# Designing a minibinder against a Streptomyces DUF4913 protein

The target is a DUF4913 domain-containing protein from Streptomyces sp. WAC 01325, and the sequence used may represent just one domain.

Target sequence: MPEVGAGEEGSEEEVVQEDAKGEGEEKKKGGKKKKEKKGEGKGKGKEKEKEKEKKESPFILYKDGEDYFKALAALRIWVNGLLVPVYGRETSTQRAWCPRWWEHIEAVAQFYGLWMAWQELTGGEAALSGPGNWHRDYLTPVMDSLRDPNGPFSGCKPGHHRVKEPPTIDEL

Starting binder, 78 residues: QRRRYRRYFRRFLREAIELAYEMFRYLIARYNYESDHHHDHDDHYHDYYRYIIENIIDFIAEVLRIFRQMIRVYRRLQ

Predicted structure:
């Protein structure tokens, strides 16, 4: 799966013929030689991080236990420390807000996606159009959706957090 | 003006400290639960403390990265 363009594999290189890796398995070629030799040992750590990154979903609602706690804690820092002070508009009847937004799972999911896109589209490797695309494609739709008068923050205010009631589904 | 920046920075710092403390409490509570249900103690004890420390360090590193972004953005409000 050269997908994602990267495709480095879970290791089975095998000088074999080019290790196309497949999945077969674990060949630990452990000795991968460390060809890198540990000149600094960093190569190995990099490969592990790459593989770990490839296996993790960027969808926060799939995370469990401390992984979820850590992601949510960092997200709270980013939203409260940067997103809201810069892009948060005043609350009004047409622009709802919950001071405890992290208790709305829809907001957590959408803000996390917004934050991931922020890192990709505004960082040092981003194309010149990245920040503009982030504003158009992610920021505006996310804030319009979450802050809609009928959205997840409806009924919330300082000191009063309203738990959302999903629509009913008929039983047969 | 300058006062608004100081308020934002104080709030950011306080929230980061509170979340680090909550993370510490969460990991400790999980450790106590696992100790009560497994009983493999000595080796788990040392590894788990290292795990707790690593998680706190990872969070602090992320907070610092976000703080750097915040500073770069807020300099424009001078």
């Amino acid at each position: 799966m050269p997908e994602v363009g990267a495709g480095e594999e879970g290791s089975e290189e095998e000088v074999v013929q080019e290790d196309a890796k497949g999945e077969g398995e674990e060949k630990k070629k452990g000795g991968k030689k460390k060809k890198e030799k540990k000149g600094e040992g960093k190569g190995k750590g990099k490969e592990k991080e790459k593989e770990k990154e490839k296996k993790e979903s960027p969808f926060i609602l799939y995370k469990d236990g401390e992984d979820y706690f850590k992601a949510l804690a960092a997200l709270r820092i980013w939203v409260n420390g940067l997103l809201v002070p810069v892009y948060g508009r005043e609350t009004s009847t047409q622009r709802a807000w919950c001071p405890r937004w992290w208790e709305h799972i829809e907001a957590v999911a959408q803000f996390y996606g917004l934050w991931m896109a922020w890192q990709e589209l505004t960082g040092g490797e981003a194309a010149l159009s990245g920040p503009g695309n982030w504003h158009r494609d992610y920021l505006t739709p996310v804030m319009d959706s979450l802050r809609d008068p009928n959205g997840p923050f409806s009924g919330c205010k300082p000191g009063h957090h309203r738990v959302k009631e999903p629509p009913t589904i008929d039983e047969l | 003006q300058r006062r608004r920046y100081r308020r934002y920075f104080r709030r950011f710092l306080r929230e980061a400290i509170e979340l680090a403390y909550e993370m510490f409490r969460y990991l400790i509570a999980r450790y106590n639960y696992e100790s009560d249900h497994h009983h493999d103690h000595d080796d788990h004890y040392h590894d788990y403390y290292r795990y707790i420390i690593e998680n706190i360090i990872d969070f602090i590193a992320e907070v610092l990265r976000i703080f750097r972004q915040m500073i770069r953005v807020y300099r424009r409000l001078q």

The site is mostly helical. At one end lie the target's charged Glu66, Asp67 and Lys70. The middle includes Ala73, Ala74, Arg76, Ile77 and Trp78, with Trp115 alongside, and the far end includes Gly81, Leu82, Pro85 and Val86. The binder faced this surface with two helices.

Every structure and binding effect described here was computed rather than measured. Each design was compared with its parent, the best design up to that point. Substitutions always refer to the binder.

## 1. Y51K

Tyr51, on the binder's second helix, lay against the target's Glu66 and hydrogen-bonded to it. All told, the Y51K variant was predicted to bind about as well as its parent. The lysine found no lasting partner, and the binder's Leu19 lost touch with the target's Ala73. The tyrosine's bond thus seemed dispensable, perhaps because water competes well for exposed polar groups. The starting design remained the parent.

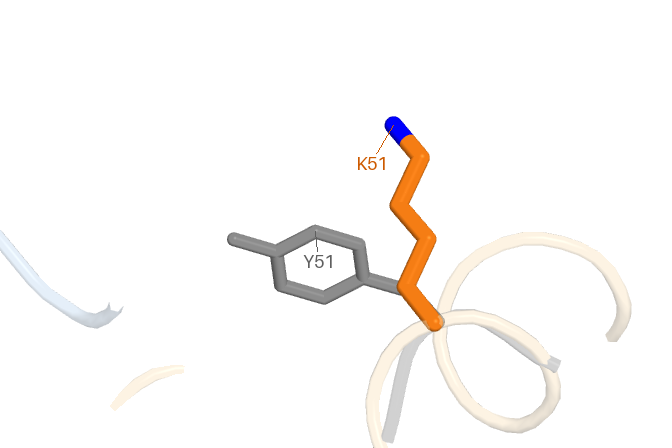
Y51K, with the old side chain gray and the new one orange; target residues are blue in close-ups, but none is near enough to appear here. Dashes in these pictures mark polar contacts in a single prediction; the text counts only contacts that most of the models share.

## 2. M23F

Met23, on the first helix, rested against the target's Phe69 and Lys70. With M23F installed, the design was predicted to be a superior binder. Phenylalanine kept those contacts and also reached Glu66. As the binder resettled, its Ile66 met the target's Ala74 and its Tyr74 met Gly81. A broad, rigid ring probably covered this patch better than flexible methionine. This design became the parent.

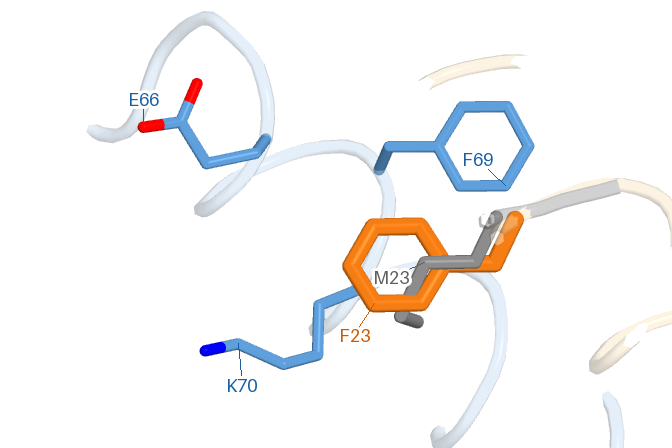
M23F with the target's Glu66, Phe69 and Lys70.

## 3. V73I

Val73, late in the second helix, only grazed the target's Leu82 and Val86. The modelled interaction between the target and the V73I variant was essentially unaffected. The longer isoleucine did settle against Leu82 and Trp118, but added contact at this edge apparently counted for little. Valine was retained.

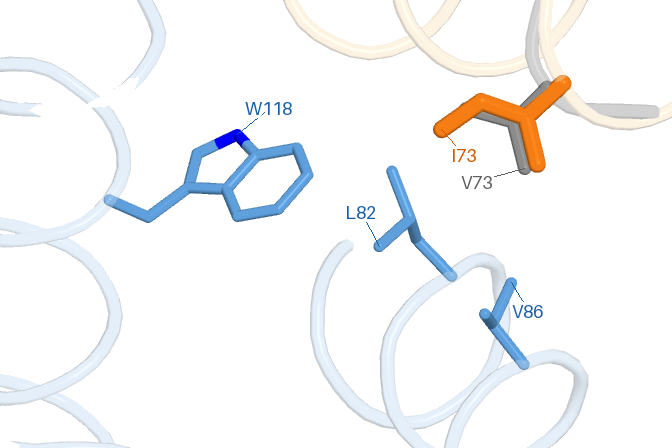
V73I with the target's Leu82, Val86 and Trp118.

## 4. N55E+I60A

Both positions lie on the second helix, where Asn55 hydrogen-bonded to the target's Lys70 and Ile60 had no consistent target contact. Overall, the N55E+I60A variant was predicted to bind more weakly. Glu55 formed a salt bridge with Lys70 but sat near the like-charged Asp67. Ala60 stayed clear of the target, and the binder's Ile66 lost the target's Ala74. Charge repulsion or poorer packing within the binder could have contributed, but this design could not separate them. Neither substitution was kept.

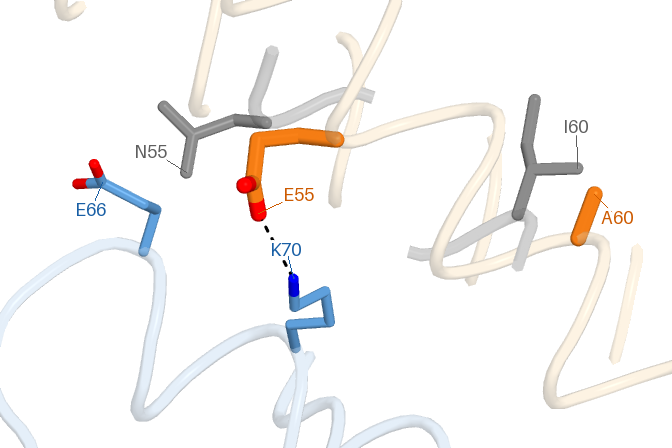
N55E+I60A with the target's Glu66 and Lys70.

## 5. Y74F

Tyr74, near the end of the second helix, touched the target's Gly81 and hydrogen-bonded to its backbone. With Y74F in place, the design was expected to be a better binder. Without its hydroxyl, the ring lay against Pro85 and Val86 instead, while the binder's Ile66 lost contact with the target's Ala74. Covering this nonpolar patch was probably worth more than the hydrogen bond. The design, carrying M23F+Y74F, became the parent.

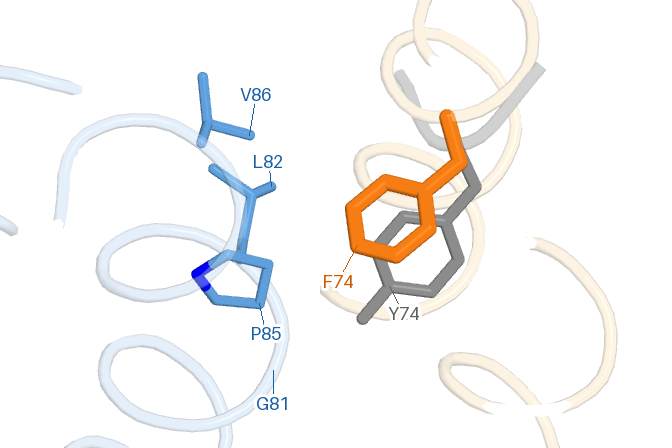
Y74F with the target's Gly81, Leu82, Pro85 and Val86.

## 6. R65E

Arg65, on the second helix, had hydrogen-bonded to the target's Gln119 in the starting design but had no regular partner in this parent. The predicted interaction with the R65E variant was much the same. Glu65 also stayed unengaged, which may explain why reversing the charge was tolerated. Contacts gained elsewhere, including a salt bridge from the binder's Glu15 to the target's Arg76, brought no evident benefit. The parent stood.

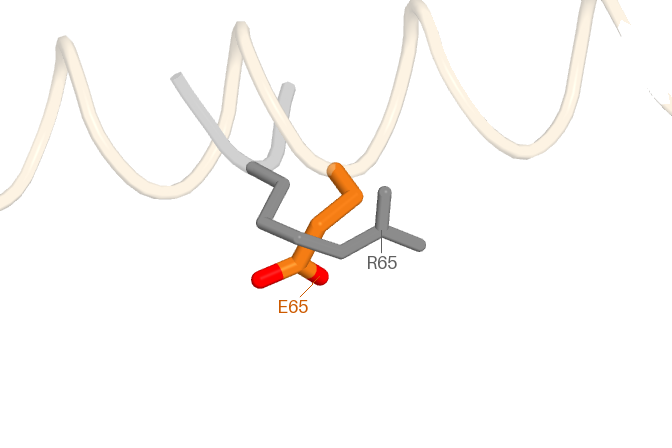
R65E, with no target residue close enough to draw.

## 7. E15I+L19P

On the first helix, Glu15 touched and hydrogen-bonded to the target's Asn80, while Leu19 covered Ala73, Arg76 and Ile77. All told, the E15I+L19P variant was predicted to bind more strongly. The binder adopted a different pose, with Ile15 against Asn80 and Gly81, and Pro19 against the residues leucine had covered.

Proline lacks a backbone amide hydrogen and often bends a helix, so it may have changed how this helix met the target. Isoleucine may also have suited the exposed surface at Gly81 better than a charged group. Neither could be credited alone, and both passed into the new parent.

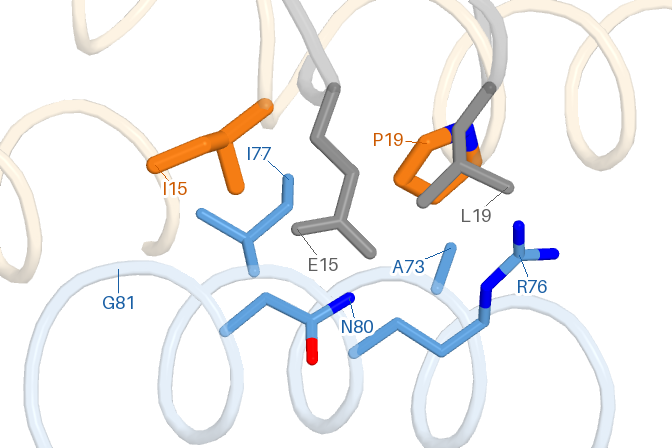
E15I+L19P with the target's Ala73, Arg76, Ile77, Asn80 and Gly81.

## 8. Y5F+I17A

Tyr5 and Ile17, both on the first helix, had no persistent contact with the target. With Y5F+I17A installed, the design was modelled as an equivalent binder. Neither replacement engaged the target, so the lost hydroxyl and reduced bulk probably went unfelt at the interface. The pair was not kept.

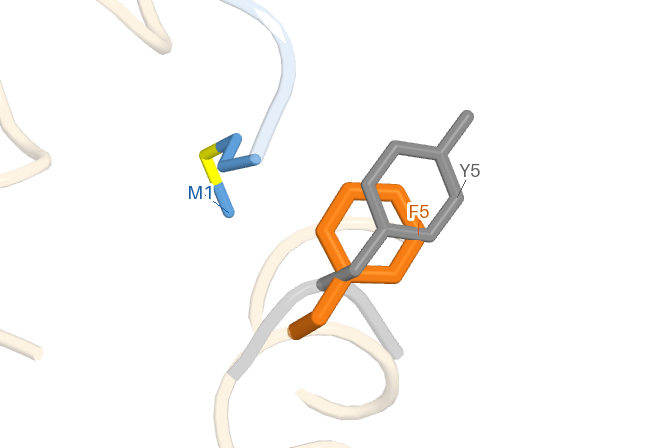
Y5F with the target's Met1.

## 9. A16Y

Ala16, on the first helix, sat against the target's Ile77. The predicted interaction between the target and the A16Y variant suffered. Tyrosine still touched Ile77, but the binder's Phe12, a turn away, no longer did. The large ring probably crowded a space that fitted a methyl group, displacing a useful neighbor. Alanine stayed.

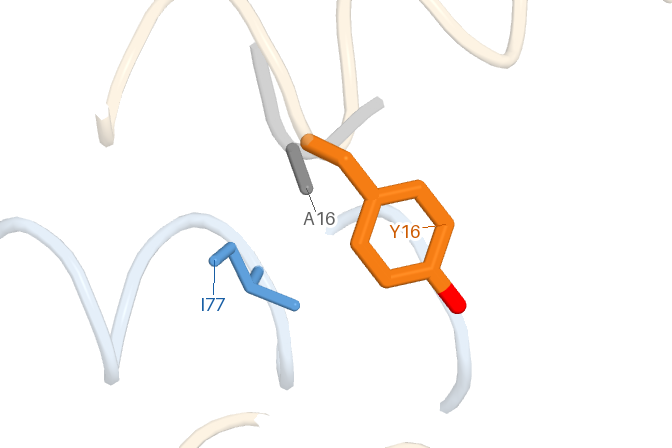
A16Y with the target's Ile77.

## 10. A61E

Ala61, on the second helix, made no lasting contact with the target. On balance, the A61E variant was predicted to bind no differently. Glutamate found no target partner either, and its charge was presumably accommodated by water. The parent was unchanged.

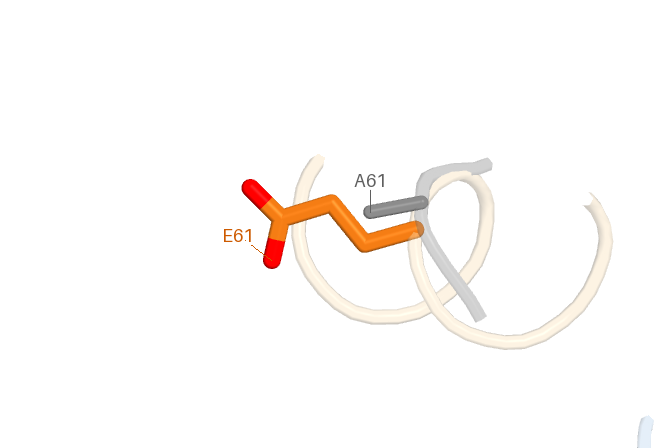
A61E, with no target residue within drawing range.

## 11. N55E

This design changed only Asn55, the hydrogen-bond partner of the target's Lys70. With N55E installed, the binder was expected to match its parent. Glu55 again formed a salt bridge with Lys70 while lying close to Asp67, and the attraction and repulsion may have roughly cancelled. Asparagine was retained.

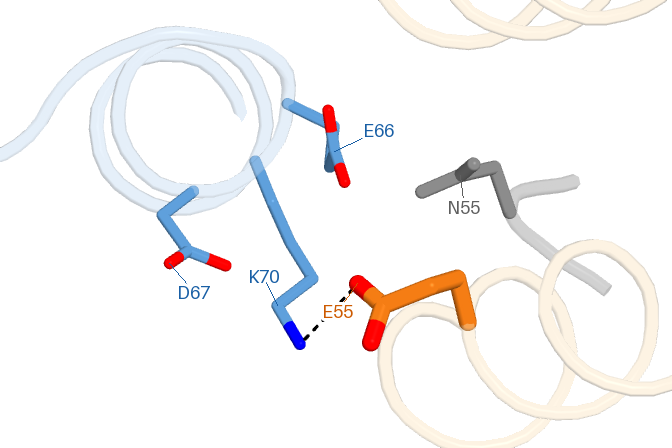
N55E with the target's Glu66, Asp67 and Lys70.

## 12. I60A

Ile60, which did not engage the target, was now shortened on its own. The computed interaction with the I60A variant was about the same, and alanine likewise made no stable contact. Neither half of design 4 was therefore harmful alone in this parent. The earlier loss may have required both substitutions, or depended on the earlier parent and its pose. Isoleucine stayed.

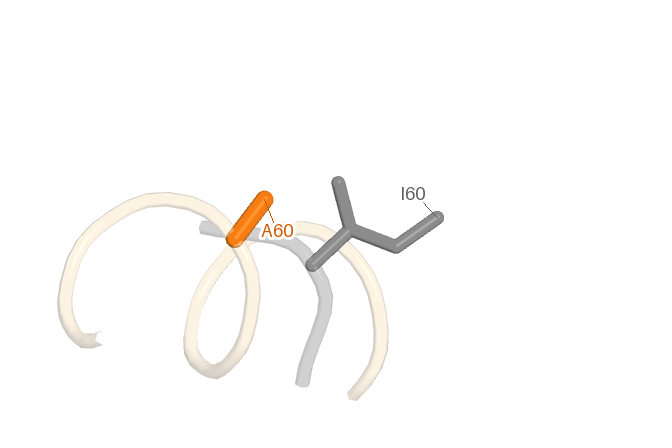
I60A, with no target residue near enough to show.

## 13. F59G

Phe59, midway along the second helix, lay across the target's Lys70, Ala73 and Ala74. All told, the F59G variant was predicted to bind far more weakly. Glycine only brushed Lys70, and the binder's Pro19 lost the target's Ile77. The two small alanines leave room for a large side chain, so removing the ring probably opened a gap in the heart of the interface. Glycine may also have loosened the helix. Phenylalanine was retained.

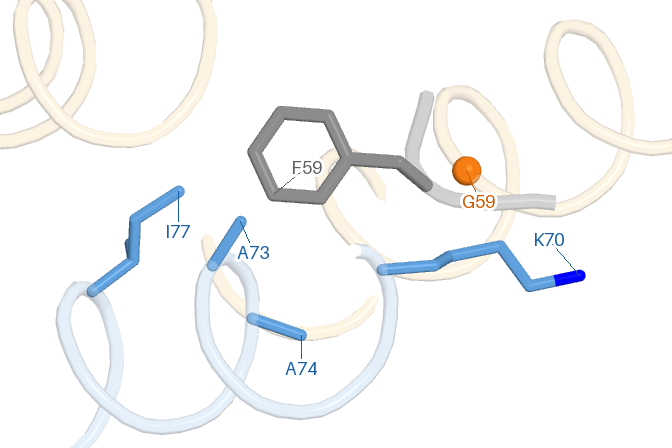
F59G with the target's Lys70, Ala73, Ala74 and Ile77.

## 14. I28V

Ile28, late in the first helix, had no regular target partner. With I28V installed, the design was predicted to be a comparable binder. Valine also remained outside the interface, so the missing carbon probably mattered little. A new hydrogen bond from the binder's Tyr48 to the target's Glu66 gave no apparent advantage, and the parent stood.

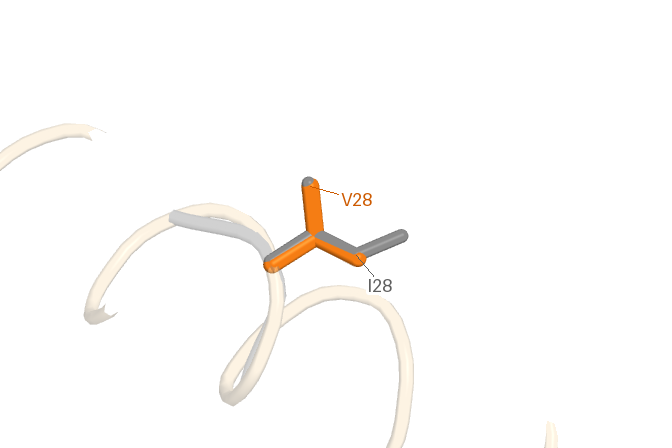
I28V, with no target residue close enough to appear.

## 15. P19M+A61E

Pro19 rested on the target's Ala73, Arg76 and Ile77, whereas Ala61 lay away from the interface. The modelled interaction with the P19M+A61E variant weakened. Met19 touched the same residues and Glu61 touched none, but the first helix rearranged its contacts. The binder's Tyr8 gained the target's Pro85, Phe12 gained Gly81, and Ile15 traded Gly81 for Ile77. Meanwhile, Ala16 lost Ile77, and Glu18 lost its salt bridge to Arg76.

Because A61E alone had been neutral in this same parent, P19M was the likelier cause. Proline's compact ring or its effect on the backbone may have held this helix in a better position. Neither substitution was kept.

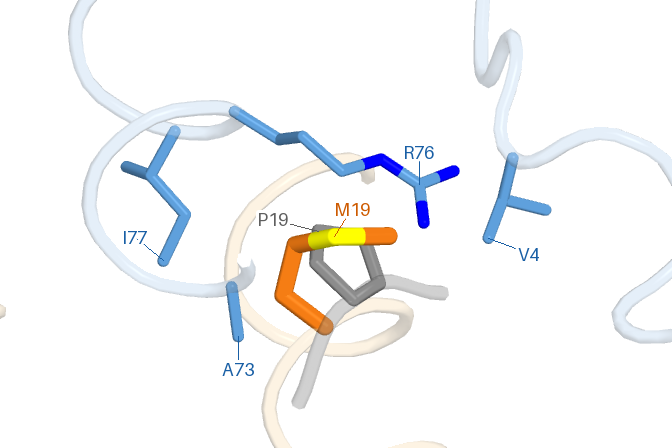
P19M with the target's Val4, Ala73, Arg76 and Ile77.

## 16. V73I

Val73, still only skimming the target's Leu82 and Val86, was again changed to isoleucine, now in the later parent. Overall, the V73I variant was predicted to bind no differently. Ile73 reached Leu82 and Trp118 as before, and the binder's Tyr48 hydrogen-bonded to the target's Glu66. The repeated result suggested that a little more bulk at this edge added little. Valine stayed.

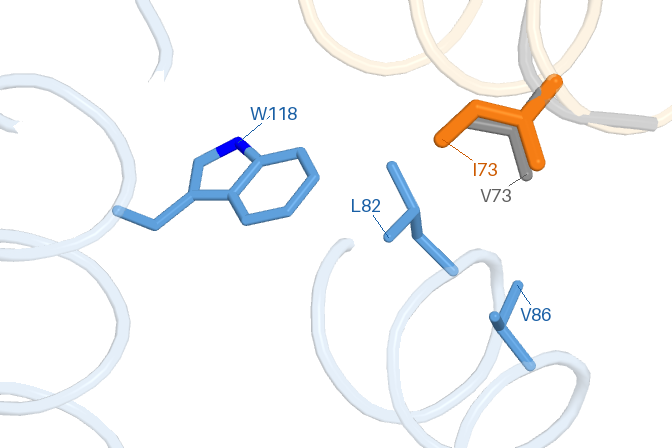
V73I beside the target's Leu82, Val86 and Trp118.

## 17. L64A

Leu64, on the second helix, made no sustained contact with the target. With L64A in place, the design was expected to be an equivalent binder. Alanine made none either, suggesting that the interface did not depend on this side chain's size. The substitution was not kept.

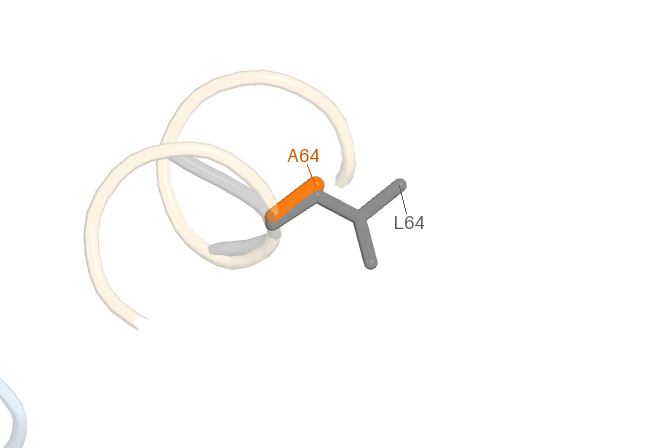
L64A, with no target residue near enough to draw.

## The final design

The best binder was design 7, carrying E15I+L19P+M23F+Y74F. It was predicted to bind far better than the starting design, and its interface was modelled with confidence.

Final sequence: QRRRYRRYFRRFLRIAIEPAYEFFRYLIARYNYESDHHHDHDDHYHDYYRYIIENIIDFIAEVLRIFRQMIRVFRRLQ

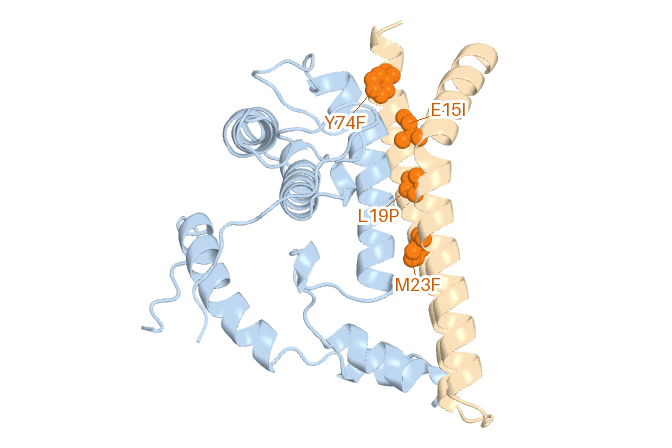
The final complex, with the target pale blue, the binder pale orange and the side chains that differ from the start as orange spheres.

## What this target wants from a binder

The predictions favored close nonpolar coverage along the target's helical face, with aromatic rings at three binder positions. Phe23 covered the target's Phe69 and Lys70, Phe59 spanned Lys70, Ala73 and Ala74, and Phe74 covered Leu82, Pro85 and Val86. Around the target's Ile77, they favored a small residue at binder position 16 and proline at 19, with Ile15 beside Asn80 and Gly81, although the gain from those last two was seen only as a pair. The binder's Phe12, Val63, Ile66 and Met70 completed the nonpolar surface but were never varied.

Charged partners lined the rim: the binder's Glu18 and Glu22 paired with the target's Arg76, Arg30 with Glu66, and Asp58 with Lys70. Their individual worth was untested. Adding a salt bridge at position 55, close to the target's Asp67, gave no predicted gain, nor did enlarging Val73 or altering residues outside the interface.

Above all, the predictions argued against stripping the ring from position 59. They also disfavored a bulky residue at 16, a hydroxyl on the ring at 74 and, less directly, methionine in place of Pro19.